Engineer: A phenylalanine sits on a loop of the target, near leucines and methionines, with acidic residues around the edges of the site. The target is an alkaline proteinase inhibitor/outer membrane lipoprotein Omp19 domain-containing protein from Histidinibacterium lentulum, possibly just one domain of it.

Target sequence: MAQPVAGAPPQGTAPAPASLQERLSGSRLDLREQGGDAEPMTMLLNADGTSQTSVAGLTLTARWQATGDQLCQTDVRFMGMPSDDPSPQCVRVAVSGDRITMTGPGSDGDPETMTGTITPL

Starting nanobody, numbered sequentially: QVQLQESGGGLVQAGGSLRLSCAASGTISSPYFMGWYRQAPGKERELVASILSDGTINYADSVKGRFTISRDNAKNTVYLQMNSLKPEDTAVYYCAVLNLDRRGRLAFKFYWGQGTQVTVSS

This is the structural model for those sequences.
């Protein structure tokens, strides 16, 4: 029987986040495609509502907001160039502890799932 | 869907030149990134040169003044002219394209070529 969790000192007396927005604010996400060969990526979700995503040395910036179980980005810029579609870009998100799963259309419309970890900035 | 085919690699003596080509098939919409990466044995893949749809060009410091990236829009092809080659340039060179015609969605895929070997002998 594993007792280390039950016997560990209490850590983090802060209350559980009330919302996905609160959980992800000021966090770093390290993500990889589930069952695929996509490049890993890092997302920074800043508390001021800005985001930065890095993949293969390239940078995508945006404004971000989470509502319900969706994480949405707007004003998306790739290396400073605006997207040709100004509509919000949203994915469905599931969080369990410090693990995160994101599901949504991929770059070619294929449904893709990204999984990874959440750590504080 | 984009498919990439590199060509132009090979064996060359130090001081020599090679020209790499990367022909892209499929639909590429603005904004886009097209670039060349390289990976030497035991090293991480590094960005060597890139060209953006707005014409912005960037080079790694190690190749500035020696390498030139260019694009032929009519042929949907990107080139890397490599002059004054050094043994340190030995690597597999990969063409890469990132296409945001799917509105910059979070689940990015880079389209990678198969790679072309460049070997510079001393």
């Amino acid at each position: 029987m594993a007792q280390p969790v039950a016997g560990a000192p209490p850590q983090g007396t802060a209350p559980a986040p009330a919302s996905l927005q609160e959980r992800l604010s000021g966090s770093r996400l390290d993500l990889r495609e589930q069952g695929g060969d996509a490049e890993p990526m890092t997302m920074l979700l800043n508390a001021d509502g800005t985001s930065q995503t890095s993949v293969a040395g390239l940078t995508l910036t945006a404004r971000w907001q989470a509502t319900g179980d969706q994480l949405c980005q707007t004003d998306v810029r790739f290396m400073g160039m605006p997207s040709d579609d100004p509509s919000p870009q949203c994915v469905r998100v599931a969080v369990s502890g410090d693990r995160i799963t994101m599901t949504g259309p991929g770059s070619d419309g294929d449904p893709e799932t990204m999984t990874g970890t959440i750590t504080p900035l | 869907q984009v498919q990439l085919q590199e060509s132009g690699g090979g064996l060359v003596q130090a001081g020599g030149s090679l020209r790499l080509s990367c022909a892209a098939s499929g639909t590429i919409s603005s904004p886009y990134f097209m670039g060349w990466y390289r990976q030497a044995p035991g090293k991480e893949r590094e960005l060597v040169a890139s060209i953006l749809s707005d014409g912005t060009i960037n080079y790694a410091d190690s190749v500035k003044g020696r390498f030139t990236i260019s694009r032929d829009n009519a042929k949907n092809t990107v080139y890397l002219q490599m002059n004054s080659l050094k043994p340190e340039d030995t690597a597999v060179y990969y063409c890469a394209v990132l296409n945001l015609d799917r509105r910059g969605r979070l689940a990015f895929k880079f389209y990678w070529g198969q790679g072309t070997q460049v070997t510079v002998s001393s």

Analyst: That phenylalanine is the target's F78, met by the binder's F33, L98 and L100. Structures and outcomes here are computed, not measured, with each effect inferred by comparing predicted interfaces. Each round is compared with the incumbent, the best design so far.

Engineer: Round one is F33L and L106Y. In CDR1, F33 rests on the target's L58 and F78; in CDR3, L106 meets its M43, Q73, V91 and M102. How well does this variant bind?

Analyst: Probably less well than before. No reliable pose emerges, so contacts cannot explain the loss. The starting design stays.

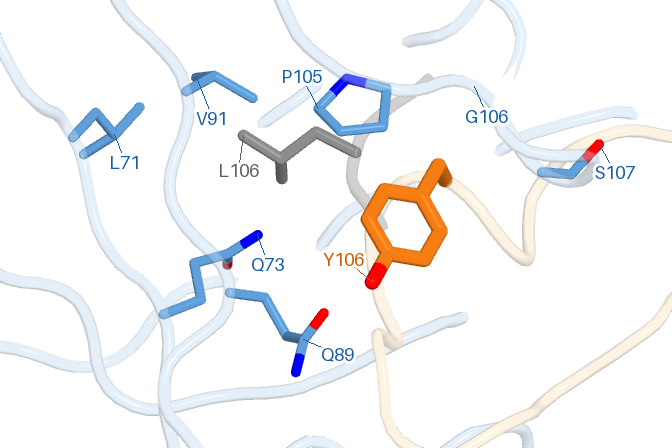
L106Y overlaid on the earlier pose near target Q73, Q89 and V91, with the old side chain gray, the new one orange and target residues blue. In every panel, a dashed line is a polar contact in that particular model; a bond that most other predictions lack is treated as absent in the text.

Engineer: Next are L52F, in CDR2, and R105H, in CDR3. L52 touches the target's M81, and R105 its P105. Is this an improvement?

Analyst: No, predicted binding is neither better nor worse. F52 reaches the target's F78, M79 and M81, but H105 only grazes its V91, and binder L106 leaves target M43. Gains and losses may cancel. Neither edit is kept.

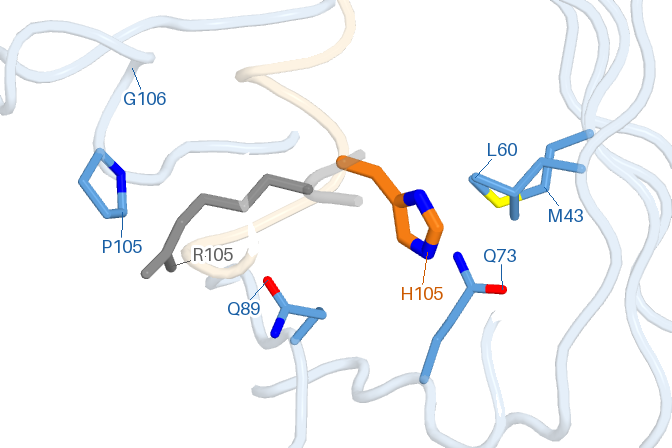
R105H near target Q73, Q89 and P105.

Engineer: What happens with L106D and K109N in CDR3? L106 has its mostly hydrophobic contacts, and K109 forms salt bridges with the target's E33 and E112.

Analyst: Predicted binding is roughly unchanged, so the incumbent stays. The pose shifts, D106 lies near the like-charged target E112, and N109 has no steady partner. Those contacts look unfavorable and don't explain the tolerance.

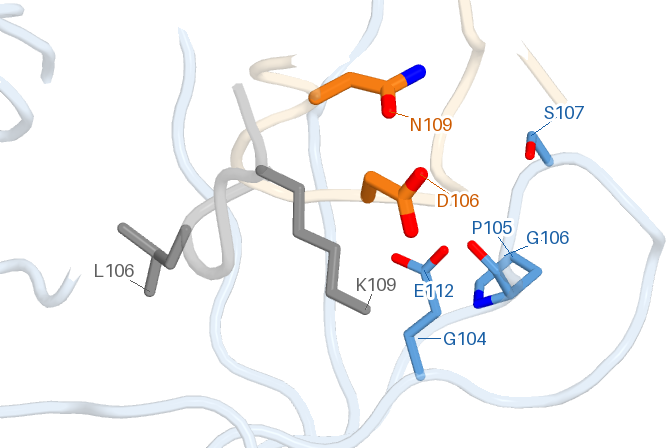
L106D and K109N near target P105 and E112, with the old binder overlaid on the new pose.

Engineer: Now F33P and F110W. F33 lies on the target's L58 and F78, and F110, in CDR3, on its V55, A56 and L58. Is the pair expected to enhance or reduce affinity?

Analyst: It is expected to reduce it, and is dropped. There is no dependable pose to inspect, though both edits disturb rings that cover the target's hydrophobic patch.

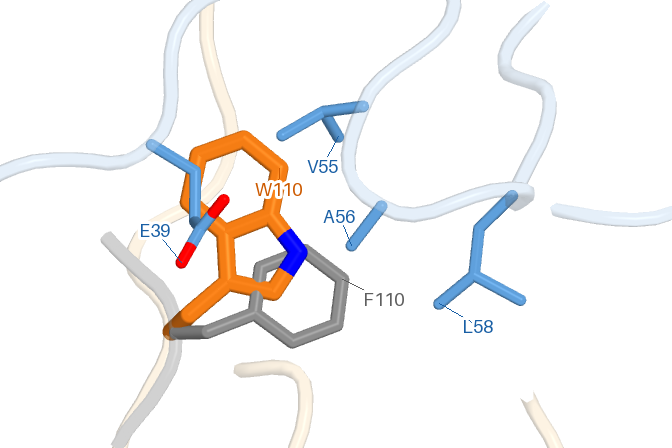
F110W overlaid on the earlier pose near target E39, V55, A56 and L58.

Engineer: Take F33W with R102L. F33 has those same partners, while R102, in CDR3, only brushes the target's Q89. Is this predicted to beat the incumbent?

Analyst: Yes, by a wide margin, and both edits carry forward. W33 keeps the target's L58 and F78, while L102 has no steady contact. The pose shifts, bringing binder F108 onto target V55 and binder K109 onto target A38. The broader ring may cover the patch better, but neither edit is isolated.

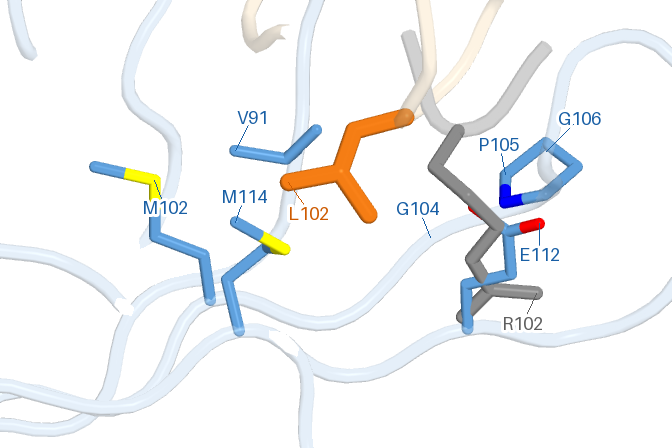
R102L with target V91, M102 and P105, the old binder overlaid on the new pose.

Engineer: Then come L102P and F110W. L102 has no steady partner. F110 now touches the target's E39, V55, A56 and L58, with a backbone hydrogen bond to E39. How does binding fare?

Analyst: Probably far worse, so both are dropped. P102 skims the target's D85. W110 gains target A38 but loses L58 and the backbone bond, and binder Y37 loses its hydrogen bond to target A56. Tryptophan may be too bulky here, though proline could also distort the loop.

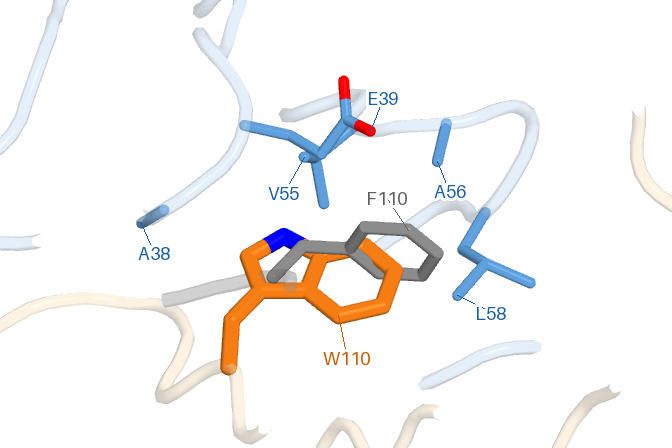
F110W beside target A38, E39, V55, A56 and L58.

Engineer: Are R105M and A107W, both in CDR3, an improvement? R105 now hardly reaches the target's Q89, and A107 touches its M41 and M114.

Analyst: Yes, a predicted improvement, and the new incumbent. M105 settles on the target's L71, Q73 and V91. W107 lies against its P105, G106 and S107, hydrogen bonding to the P105 backbone. A flexible, uncharged chain plausibly suits that largely hydrophobic strand surface, while tryptophan offers both a broad face and a hydrogen bond donor.

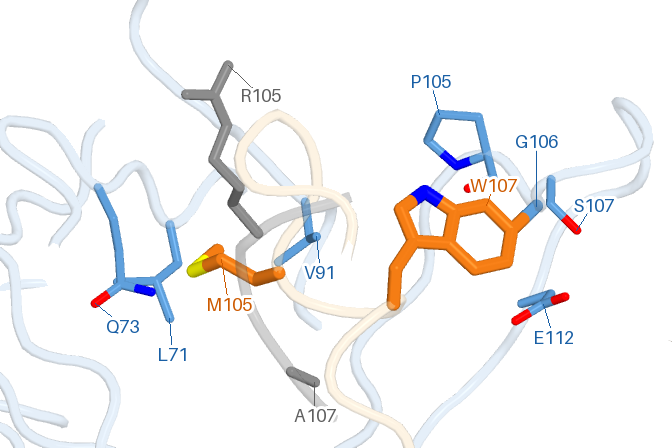
R105M and A107W with target L71, Q73, V91, P105, G106 and S107.

Engineer: What if we make G104S and F108L in CDR3? The binder's G104 has a backbone hydrogen bond to target Q89, and F108 touches the target's M41, T53, S54, V55, L60 and F78.

Analyst: Predicted binding improves, and both are kept. S104 retains the bond, and L108 retains the target's T53 through V55 and L60. Lost contacts hardly explain a gain; perhaps leucine fits more easily, or serine steadies the loop.

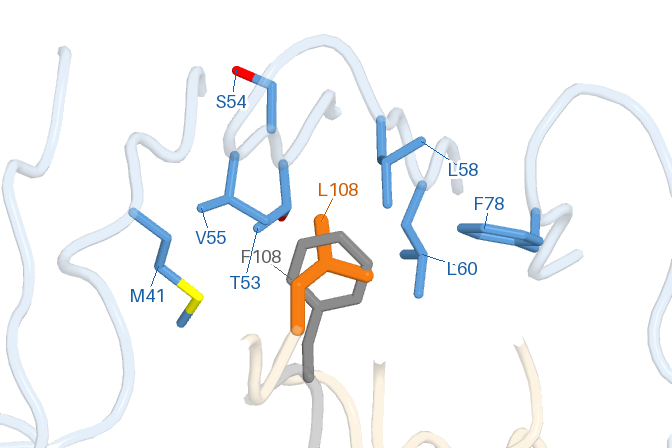
F108L among target M41, T53, V55, L60 and F78.

Engineer: Consider P31K in CDR1 and L98F in CDR3. P31 now lacks a steady contact, and L98 touches the target's F78. Which way is affinity expected to go?

Analyst: It is expected to rise, and this becomes the incumbent. K31 forms a salt bridge with the target's D84, and F98 spans its V55, L58, L60 and F78. As the pose shifts, binder Q1 hydrogen bonds to target D37. Charge pairing and fuller hydrophobic coverage could both contribute.

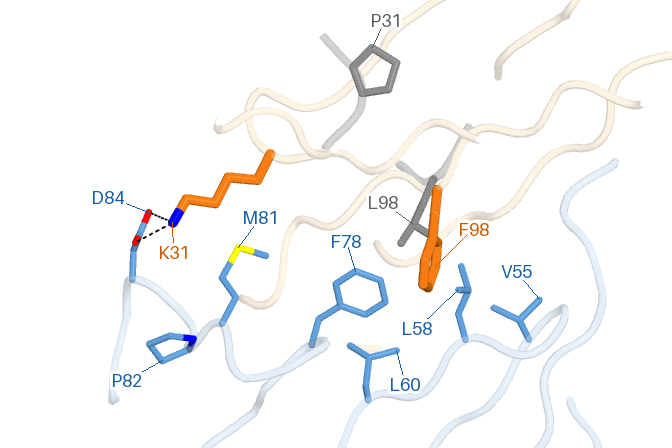
L98F and P31K with target V55, L58, L60, F78 and D84.

Engineer: Are L100Y and Y111D, in CDR3, predicted to improve on that? L100 sits against the target's F78, and Y111 against its D37 and A38.

Analyst: No, they are a large step backward and are discarded. Y100 touches the target's F78 and M81, but D111 has no steady contact. The pose moves, pulling binder F98 off target V55 and L58. Removing a ring from that acidic loop and adding negative charge may be the trouble.

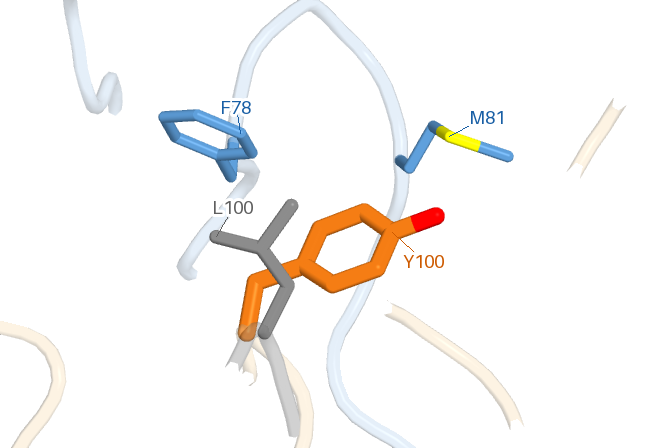
L100Y near target F78 and M81, with the old binder overlaid on the new pose.

Engineer: Next are F98Y and F110L. F98 spans the target's V55, L58, L60 and F78, while F110 holds its E39, V55, A56 and L58. How well does this bind?

Analyst: Probably much less well, so the incumbent stands. In a shifted pose, Y98 keeps only the target's F78, and L110 only its L58. A hydroxyl may be unwelcome in that hydrophobic patch, and leucine may lack the ring's reach.

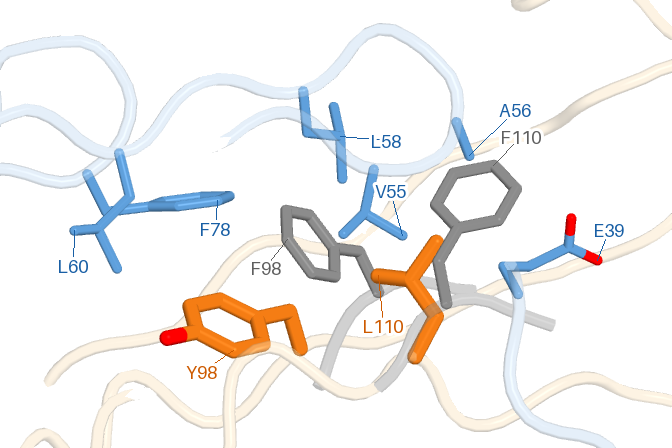
F110L and F98Y with target E39, V55, A56, L58, L60 and F78.

Engineer: Do N58E and Y111V improve things? N58, in CDR2, makes glancing contact with the target's M79, and Y111 lies on its D37 and A38.

Analyst: No, the prediction is a severe regression, and neither is kept. Neither new residue holds a contact, and binder F98 again slips off target V55 and L58. Valine is uncharged, so losing the tyrosine may be what this shares with Y111D, although each came with another edit.

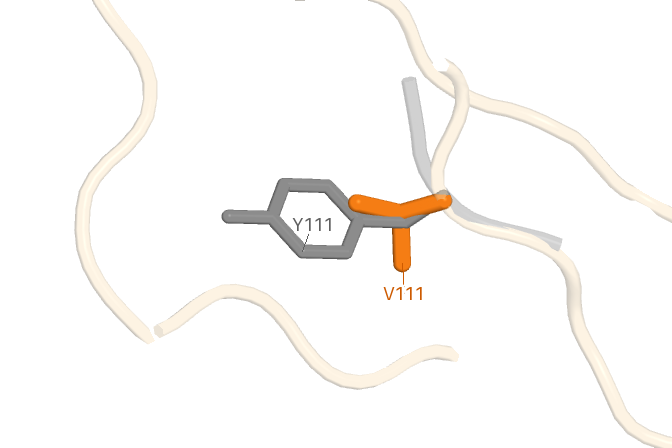
Y111V with the old binder overlaid on the new pose and no target residue close enough to draw.

Engineer: What does pairing L100Y with L108N do? L100 touches the target's F78, and L108 now touches its M41 and L60.

Analyst: Very little, by the prediction, and the incumbent stays. Y100 keeps target F78, N108 keeps target L60, and binder L102 and M105 gain backbone hydrogen bonds. Tolerating Y100 here points toward Y111D as the cause of that earlier loss.

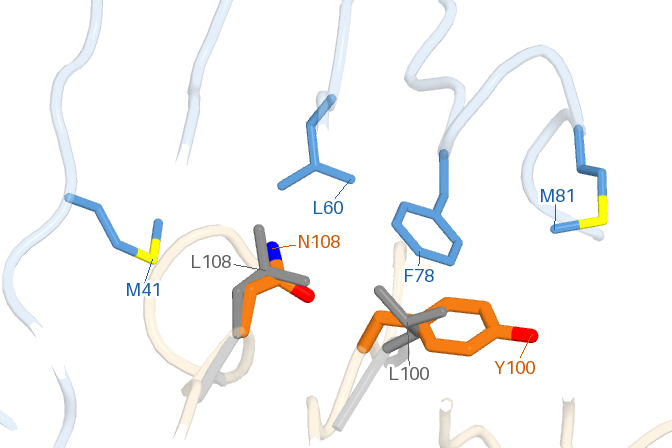
L108N and L100Y with target M41, L60, F78 and M81.

Engineer: Are L108I and F110Y expected to help or hurt affinity? L108 meets the target's M41 and L60, and F110 its E39, V55, A56 and L58.

Analyst: They are expected to hurt it badly, and are dropped. I108 touches the target's V55 and L60. Y110 hydrogen bonds to the target's V55 backbone but loses E39 as the pose shifts. Since position 108 has accepted varied side chains, I suspect the added hydroxyl.

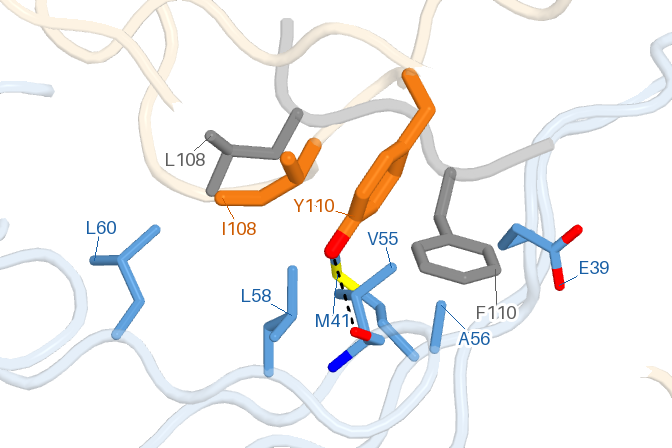
F110Y and L108I with target E39, M41, V55, A56, L58 and L60.

Engineer: Would F98L with M105L be predicted to beat the incumbent? F98 covers the target's V55, L58, L60 and F78, and M105 its L71, Q73, V91 and M102.

Analyst: No, it falls far behind and is set aside. L98 touches only the target's F78, while L105 merely trades target M102 for M43. The lost coverage at position 98 seems the likelier cause.

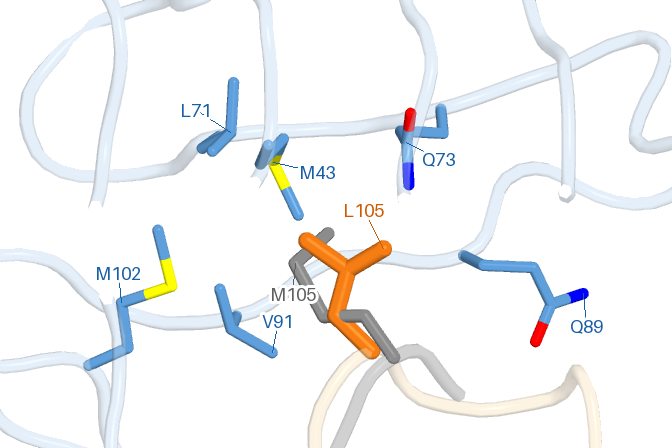
M105L among target M43, L71, Q73, V91 and M102.

Engineer: Which design comes out best overall?

Analyst: The one from round nine, carrying P31K, F33W, L98F, R102L, G104S, R105M, A107W and F108L. Its modelled interface is confident, and it is predicted to bind far better than the start.

Final sequence: QVQLQESGGGLVQAGGSLRLSCAASGTISSKYWMGWYRQAPGKERELVASILSDGTINYADSVKGRFTISRDNAKNTVYLQMNSLKPEDTAVYYCAVFNLDLRSMLWLKFYWGQGTQVTVSS

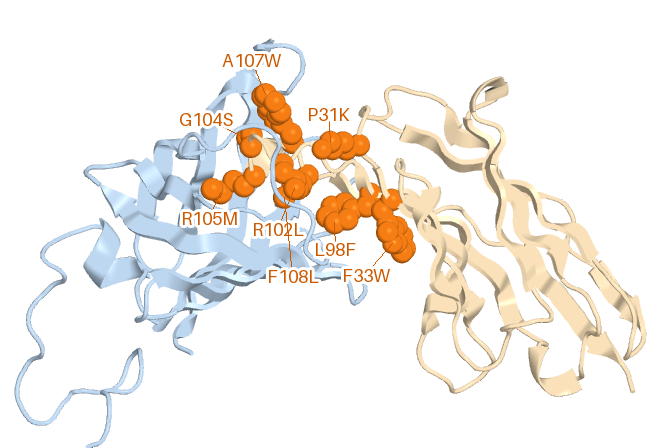
The whole final complex, target pale blue and binder pale orange, with side chains that differ from the start as orange spheres.

Engineer: So what does this target want from a binder?

Analyst: The predictions favor aromatic coverage of the target's V55, L58, L60 and F78, supplied by the binder's W33, F98 and F110. They also favor binder Y111 against the target's D37 and A38, a flexible hydrophobic chain at binder 105 over target L71 and V91, and tryptophan at binder 107 along the target's P105 to S107. Lysine at binder 31 complements target D84. Binder positions 100, 106, 108 and 109 appear more forgiving, at least in the combinations tried.

The predictions argue against giving up the ring at binder 33, 98 or 111, adding a hydroxyl at 98, or replacing F110, even with another aromatic. Because every edit came in a pair, these preferences are inferences for any single position.